# Tuning a nanobody against a GYD domain-containing protein

The target, a GYD domain-containing protein: MSYYLTQASYSSEAWMAQIKNPENRFEKLRPMLDGHGVEIIQAFFAFGEYDLVIIFSAPDEKTIASVLMTVAGSGAISQMKTTALMAIEEGIDALKAAGSVNYSPPTAN

The starting nanobody, numbered sequentially rather than by an antibody scheme: QVQLQESGGGLVQAGGSLRLSCAASGSLSNILQLGWYRQAPGKLRELVAAILGNGSIYYADSVKGRFTISRDNAKNTVYLQMNSLKAEDTAVYYCNALDPEDGEFENYWGQGTQVTVSS

Predicted complex (target, then binder):
Amino acid sequence: MSYYLTQASYSSEAWMAQIKNPENRFEKLRPMLDGHGVEIIQAFFAFGEYDLVIIFSAPDEKTIASVLMTVAGSGAISQMKTTALMAIEEGIDALKAAGSVNYSPPTAN
Amino acid sequence: QVQLQESGGGLVQAGGSLRLSCAASGSLSNILQLGWYRQAPGKLRELVAAILGNGSIYYADSVKGRFTISRDNAKNTVYLQMNSLKAEDTAVYYCNALDPEDGEFENYWGQGTQVTVSS
């Protein structure tokens, strides 16, 4: 299970629909997301370059990419950026592993 | 609006086959996902197979190699071919269409068709 940060913006049409009839559009996507093993960990409206910040979990990169690209192609999203995340604990483990690698330059020691 | 109607369910012996059909009364163009879900008594509804808007096909691990989803655009129909059926496949099967509706996303569901697999 891996984590992903998605930053996205609504298209003009999607914004007009949201203002006219406010609702949690993520609930409409939930049957699709659940079916593919994709979970919304947290989602927020954002006030800046992007309108939405969402943290997902997914089985792998192919799965989340297929789902997100399908949603983006719907016309609801005008821009989207997804960044793979690593939990802090996993990053610390990788740092410990790097520190334990025995490297001796040919001219040192 | 899209209306969905399933057919083809029934009683079948283990190892047998069934073909489910889902007829749509509205356009299936621009659908994010066309899929088959199933729900056994006392269990959560689960996605069995899907065709995504980009053409990708998904199968749940429990049915891979046994089930095949397809669509016939001329007949506006989605199919689920179910082979090598097992008792654990017993459930009500629902056709689903996820429509973007200009960014409003809407799920359309059929009424369901019962599939019963006897040992």
């Amino acid at each position: 299970m891996s984590y992903y940060l998605t930053q996205a913006s609504y298209s003009s049409e999607a914004w007009m629909a949201q203002i006219k009839n406010p609702e949690n559009r993520f609930e409409k996507l939930r049957p699709m997301l659940d079916g593919h093993g994709v979970e919304i960990i947290q989602a927020f409206f954002a006030f800046g370059e992007y309108d939405l910040v969402i943290i997902f979990s997914a089985p792998d990169e192919k799965t989340i990419a297929s789902v997100l690209m399908t949603v983006a192609g719907s016309g609801a999203i005008s821009q989207m950026k997804t960044t793979a995340l690593m939990a802090i604990e996993e990053g610390i483990d990788a740092l410990k592993a790097a520190g334990s690698v025995n490297y001796s330059p040919p001219t040192a020691n | 609006q899209v209306q969905l109607q399933e057919s083809g369910g029934g009683l079948v012996q283990a190892g047998g086959s069934l073909r489910l059909s889902c007829a749509a009364s509205g356009s299936l163009s621009n659908i994010l996902q066309l899929g088959w879900y199933r729900q056994a008594p006392g269990k959560l509804r689960e996605l069995v197979a899907a065709i995504l808007g980009n053409g990708s096909i998904y199968y749940a691990d429990s049915v891979k190699g046994r089930f095949t989803i397809s669509r016939d655009n001329a007949k506006n129909t989605v199919y689920l071919q179910m082979n090598s059926l097992k008792a654990e496949d017993t459930a009500v099967y629902y056709c689903n269409a996820l429509d973007p509706e200009d960014g409003e996303f809407e799920n359309y569901w059929g009424q369901g068709t019962q599939v019963t697999v006897s040992s």

Every structure and binding change here is a computed prediction, not a laboratory measurement.

## 1. L98R and G103E

Together, the CDR3 substitutions L98R and G103E are predicted to be deleterious relative to the starting nanobody, which remains the template, or best design so far. Its Leu98 rests against target Met32, and its Gly103 backbone hydrogen-bonds to target Arg25. The candidate cannot be placed reliably, so its contacts are unknown. Either a charge beside methionine or a less flexible loop could be responsible.

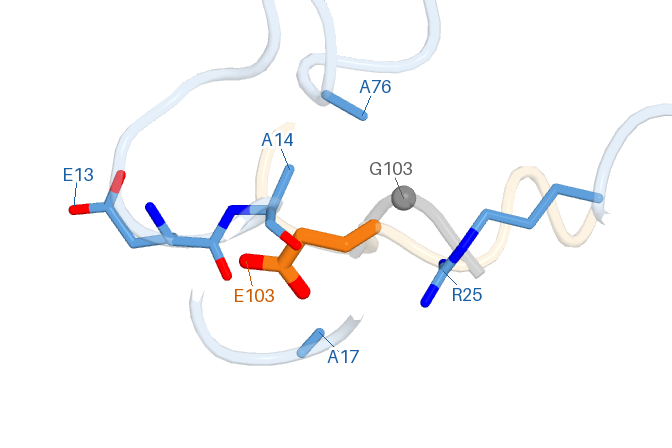
G103E near target Glu13, Ala14 and Arg25, with the old residue in gray, the new in orange and the target in blue. The close-ups each come from a single predicted structure, whose polar contacts are dashed; the description keeps to bonds found in a majority of the models.

## 2. D102W and N107E

The pair D102W and N107E is predicted to be deleterious. In the template, Asp102 only grazes target Glu13, Ala14 and Ala17, while Asn107 hydrogen-bonds to the backbone of target Lys28. Glutamate lacks asparagine's hydrogen-bond donor, which may matter, but the candidate's position is uncertain and the two effects cannot be separated.

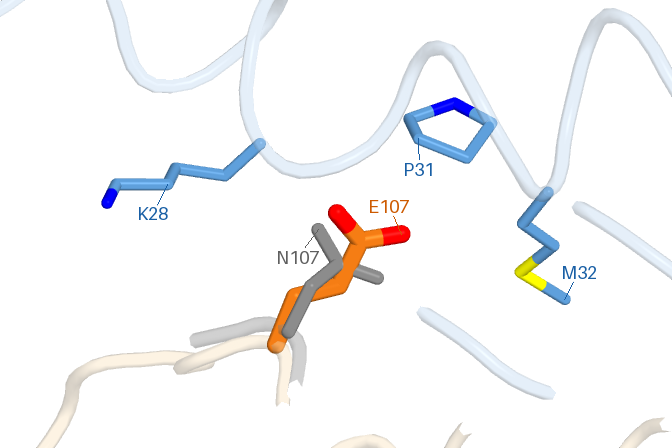
N107E overlaid on the template's pose, near target Lys28, Pro31 and Met32.

## 3. N107F

On its own, N107F is predicted to be deleterious. No dependable complex emerges, but a phenyl ring cannot reproduce the hydrogen bond from binder Asn107 to the target's Lys28 backbone. Extra hydrophobic surface seems a poor trade for that polar contact.

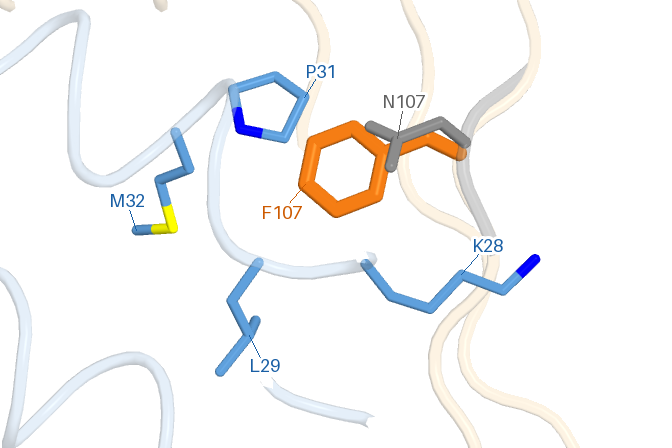
N107F overlaid on the template's pose, beside target Lys28, Leu29, Pro31 and Met32.

## 4. N54S and G103A

Combining N54S in CDR2 with G103A gives a deleterious prediction. Binder Asn54 only skims target Ser66 and Thr70, whereas the Gly103 backbone bonds to target Arg25. Even a methyl group might disturb a turn that relies on glycine, though with the new geometry unresolved, serine could also be at fault.

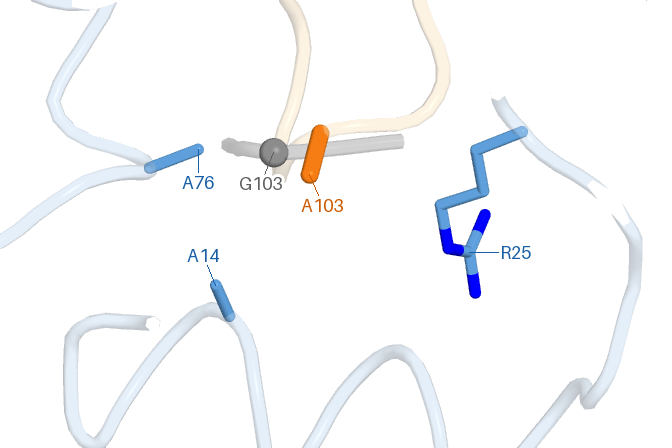
G103A with target Ala14, Arg25 and Ala76.

## 5. L98I and F105N

A candidate carrying L98I and F105N is predicted to be deleterious. The template sets Leu98 against target Met32 and Phe105 against target Lys28, Leu29 and Ala76. The new contacts are unclear, but asparagine gives up a broad nonpolar face and isoleucine branches closer to the backbone. Either could loosen the packing.

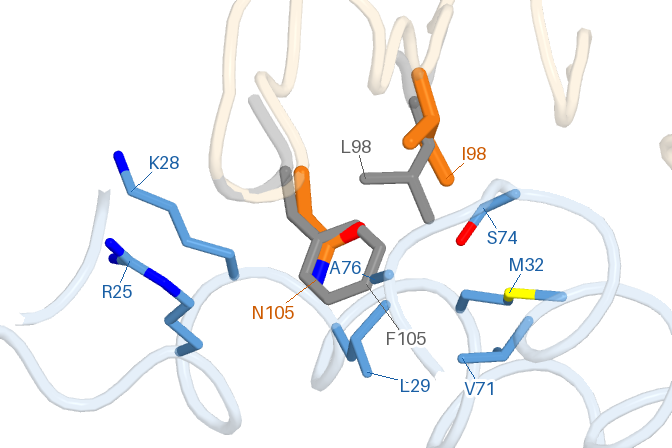
F105N and L98I overlaid on the template's pose, among target Lys28, Leu29, Met32 and Ala76.

## 6. D102S and N107P

For D102S with N107P, the predicted effect is deleterious, and the starting template stays. Binder Asp102 has little contact to lose. Proline, however, removes the amide of Asn107, which bonds to target Lys28, and constrains the loop. That is a plausible cause, although there is no trustworthy complex to check it against.

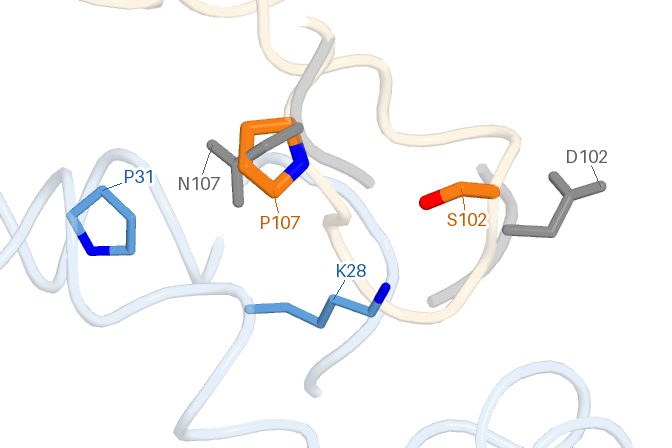
N107P and D102S overlaid on the template's pose, with target Lys28 and Pro31.

## 7. E104D and F105W

E104D and F105W together are predicted to be strongly beneficial, and this candidate becomes the template. Like the glutamate before it, binder Asp104 touches target Ala17 and sits near the similarly charged Glu23, but it adds salt bridges to target Arg25 and Lys28. Binder Trp105 keeps phenylalanine's packing partners, extends to target Arg25 and Val71, and bonds to Lys28 through its own backbone.

Elsewhere, binder Asn107 gains contact with target Pro31, while Gly103 loses its bond to target Arg25. The shorter acid appears better placed between the basic residues, and the larger ring seems to fill more of the nonpolar surface. How they share the gain is unknown.

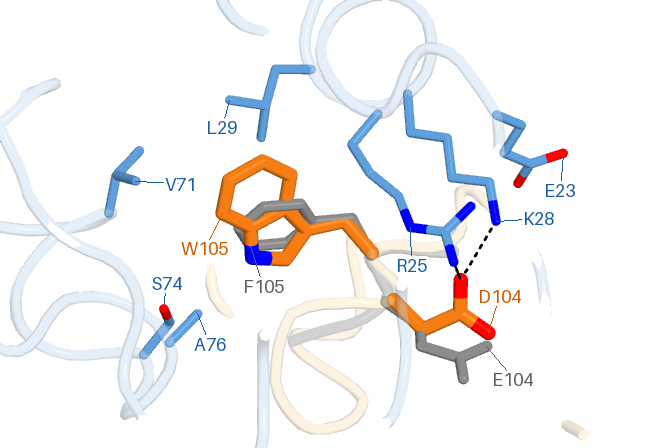
F105W and E104D among target Glu23, Arg25, Lys28, Leu29, Val71 and Ala76.

## 8. L52Q and W105E

Against the new template, L52Q plus W105E is predicted to be strongly deleterious. Binder Leu52 lies against target His36 and Ser66, and Trp105 covers a patch that includes target Leu29, Val71 and Ala76. Both substitutions put polar groups where hydrophobic ones sit, which may explain why the candidate finds no convincing placement.

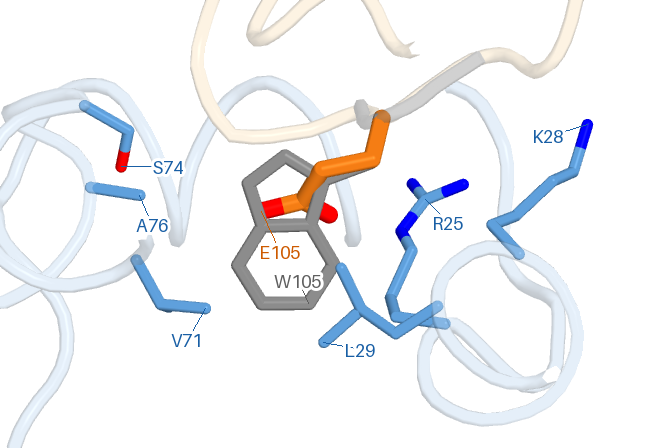
W105E with target Arg25, Lys28, Leu29, Val71 and Ala76.

## 9. Q33L

The prediction for Q33L, in CDR1, is strongly deleterious. Binder Gln33 both leans on target Met32 and hydrogen-bonds to target His36. Leucine could supply the packing but not the bond, so the amide probably matters, though the candidate's own contacts are uncertain.

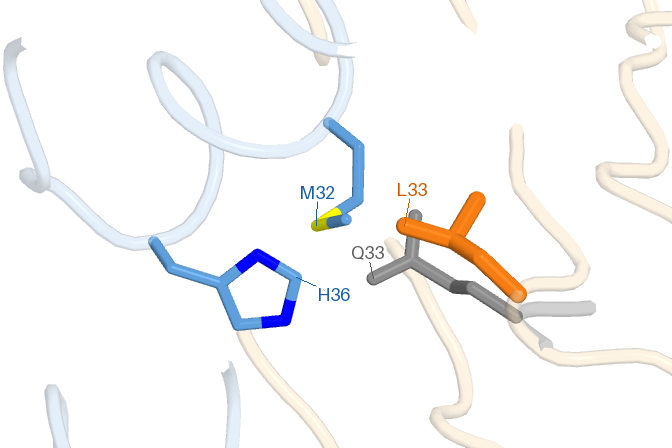
Q33L beside target Met32 and His36.

## 10. L32I

L32I is predicted to be neutral and is not carried forward. In CDR1, Leu32 touches target Thr70 and Ser74, and isoleucine also reaches target Met32 and Val71. Binder Asp104 gains packing against target Arg25, while Asn107 loses it against target Pro31. Either aliphatic shape seems acceptable, and additional contacts need not mean a better design.

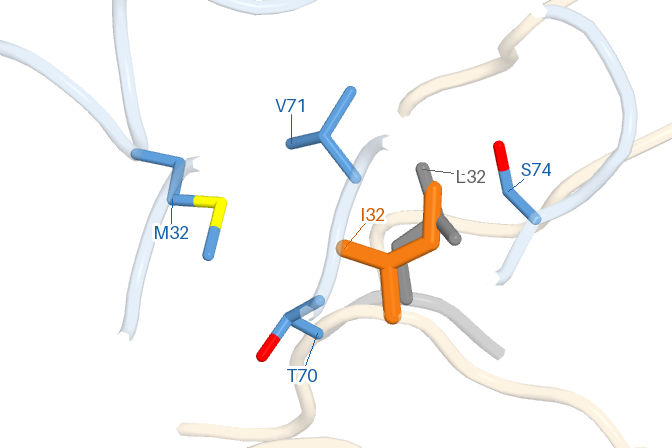
L32I with target Met32, Thr70, Val71 and Ser74.

## 11. N107D

The single substitution N107D is predicted to be strongly deleterious. The template's Asn107 bonds to the backbone of target Lys28 and touches target Pro31. Aspartate is nearly the same size, but it is charged and cannot donate a hydrogen bond to a backbone carbonyl. Although the new arrangement is unresolved, a missing donor would also fit the glutamate, phenylalanine and proline results.

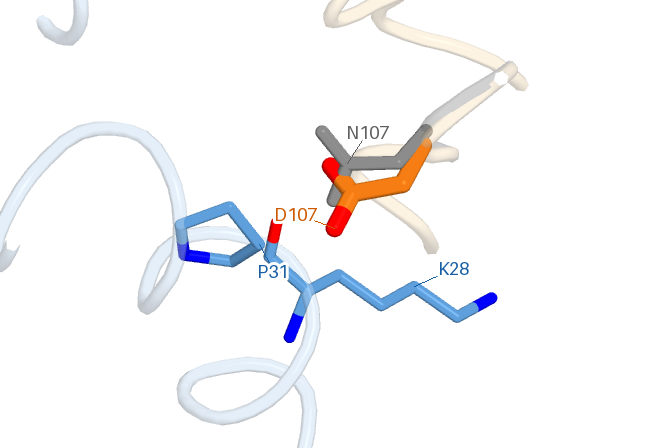
N107D overlaid on the template's pose, near target Lys28 and Pro31.

## 12. G53S and N54T

In CDR2, G53S and N54T are jointly predicted to be beneficial, and both enter the template. Binder Ser53 only brushes target Thr70, as glycine does. Thr54 trades asparagine's glancing contacts for packing against target Met69, while binder Leu32 loses contact with Thr70. Threonine's methyl group plausibly suits methionine, but serine may contribute by shaping the loop.

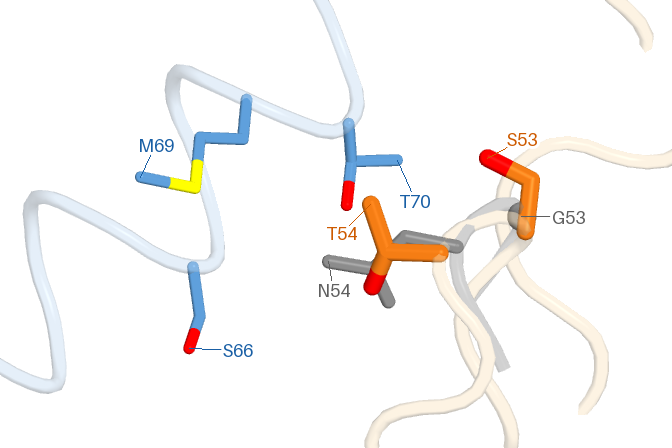
N54T and G53S near target Ser66, Met69 and Thr70.

## 13. L52W

A strongly deleterious effect is predicted for L52W. Binder Leu52 fits against target His36 and Ser66, whereas the tryptophan candidate has no reliable orientation. The indole may be too bulky. Together with the earlier, paired glutamine result, this suggests a site suited to a medium-sized nonpolar side chain.

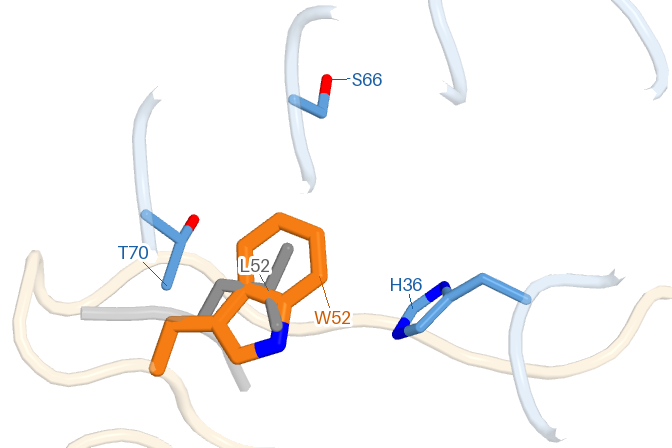
L52W with target His36, Ser66 and Thr70.

## 14. P100Y

P100Y, in CDR3, is predicted to be beneficial and joins the template. Where proline touches only target Ser74, Tyr100 lies across target Ser74, Gly75 and Ala76, hydrogen-bonding to Glu13 and the Gly75 backbone. Binder Asn30 also gains a bond to the target's Ser74 backbone, and Leu32 recovers contact with target Thr70. These small target residues leave their backbone accessible, which probably suits a flat ring with a polar tip.

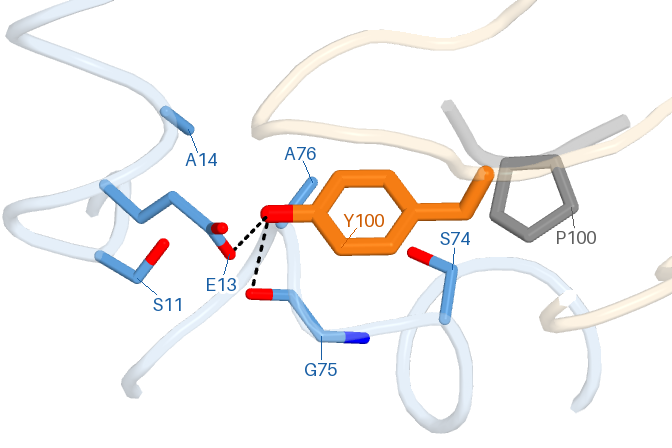
P100Y among target Glu13, Ser74, Gly75 and Ala76.

## 15. L98Y

The L98Y candidate is predicted to be strongly deleterious. Binder Tyr98 keeps leucine's contact with target Met32, adds target Pro31 and bonds to the Met32 backbone. Meanwhile, binder Asn107 loses its bond to target Lys28. That loss echoes the substitutions at 107, although the contacts alone do not clearly explain so large a setback.

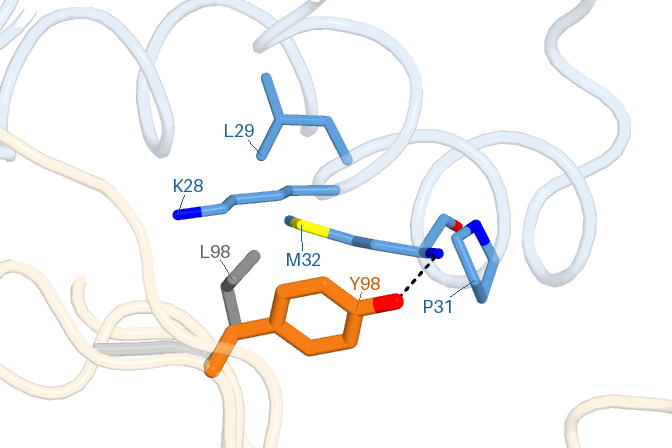
L98Y beside target Lys28, Leu29, Pro31 and Met32.

## 16. W105M

With W105M, the prediction is deleterious. The template's Trp105 contacts target Arg25, Leu29, Val71 and Ala76 and hydrogen-bonds to Ser74. Methionine keeps the backbone bond to target Lys28 but packs only against Lys28 and Leu29. Binder Asn30 and Tyr100 also lose their bonds to the target backbone, and Leu32 parts from target Thr70. The broad, rigid indole may therefore help seat neighboring residues too.

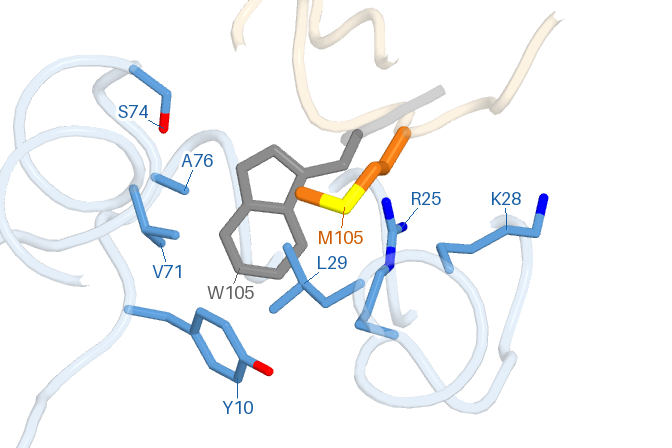
W105M with target Arg25, Lys28, Leu29, Val71, Ser74 and Ala76.

## 17. G103P and D104W

G103P combined with D104W is predicted to be deleterious, leaving the template unchanged. Binder Pro103 presses on target Glu13 and Ala14, which glycine only grazes. Trp104 contacts target Tyr10, Ala14, Arg25 and Ala76 and bonds to the Ala14 backbone, while binder Leu98 and Trp105 reach target Leu29 and Ile77, respectively.

In exchange, Asp104's salt bridges disappear, as do the links from binder Asn30, Tyr100 and Trp105 to target Ser74, Glu13 and Arg25, respectively. Added packing apparently fails to repay those losses, though proline's rigidity may also cost something.

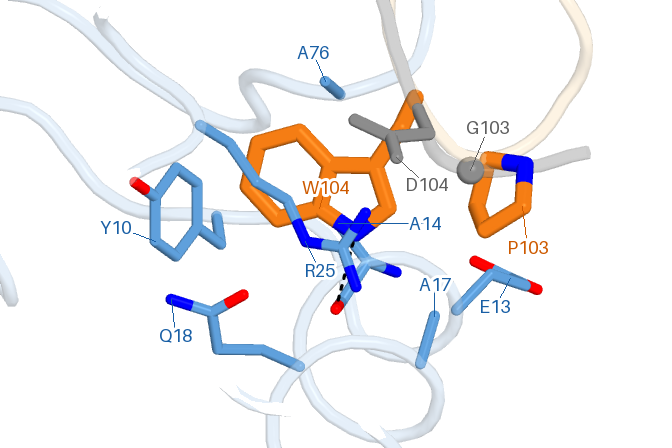
D104W and G103P among target Tyr10, Glu13, Ala14, Arg25 and Ala76.

## What this target wants

The best design is candidate 14, which carries G53S, N54T, P100Y, E104D and F105W. It is predicted to bind far better than the starting nanobody, with a confidently modelled interface.

Its sequence: QVQLQESGGGLVQAGGSLRLSCAASGSLSNILQLGWYRQAPGKLRELVAAILSTGSIYYADSVKGRFTISRDNAKNTVYLQMNSLKAEDTAVYYCNALDYEDGDWENYWGQGTQVTVSS

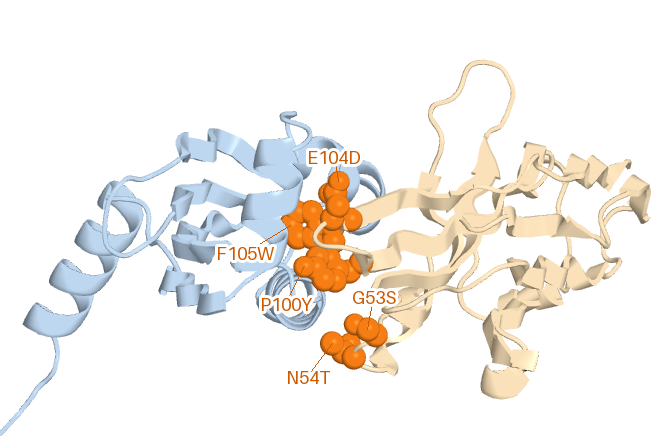
The final complex, with the target in pale blue, the binder in pale orange and side chains that differ from the start as orange spheres.

In CDR3, the predictions favor tryptophan at 105 over target Leu29, Val71 and Ala76, and tyrosine at 100 along the target's Ser74 to Ala76 stretch. They also favor a short acid at 104 facing target Arg25 and Lys28, with binder Glu106 pairing with the same lysine. Position 107 appears to need asparagine's hydrogen-bonding amide, and 98 does best as leucine against target Met32.

In the other loops, they favor Gln33 and Leu52 against target His36, leucine or isoleucine at 32, and Ser53 paired with Thr54 near target Met69. The binder's Tyr37, Leu47, Tyr58 and Trp109 complete the interface around target Pro31, Gly35 and His36, though no candidate varies them.

The predictions argue against replacing the amides at 33 and 107, putting bulky rings at 52 or 98, and shrinking Trp105. Gly103 is also safest kept, although its replacements all come paired with another substitution. Larger side chains look most useful where they add packing while preserving the key hydrogen bonds and salt bridges around them.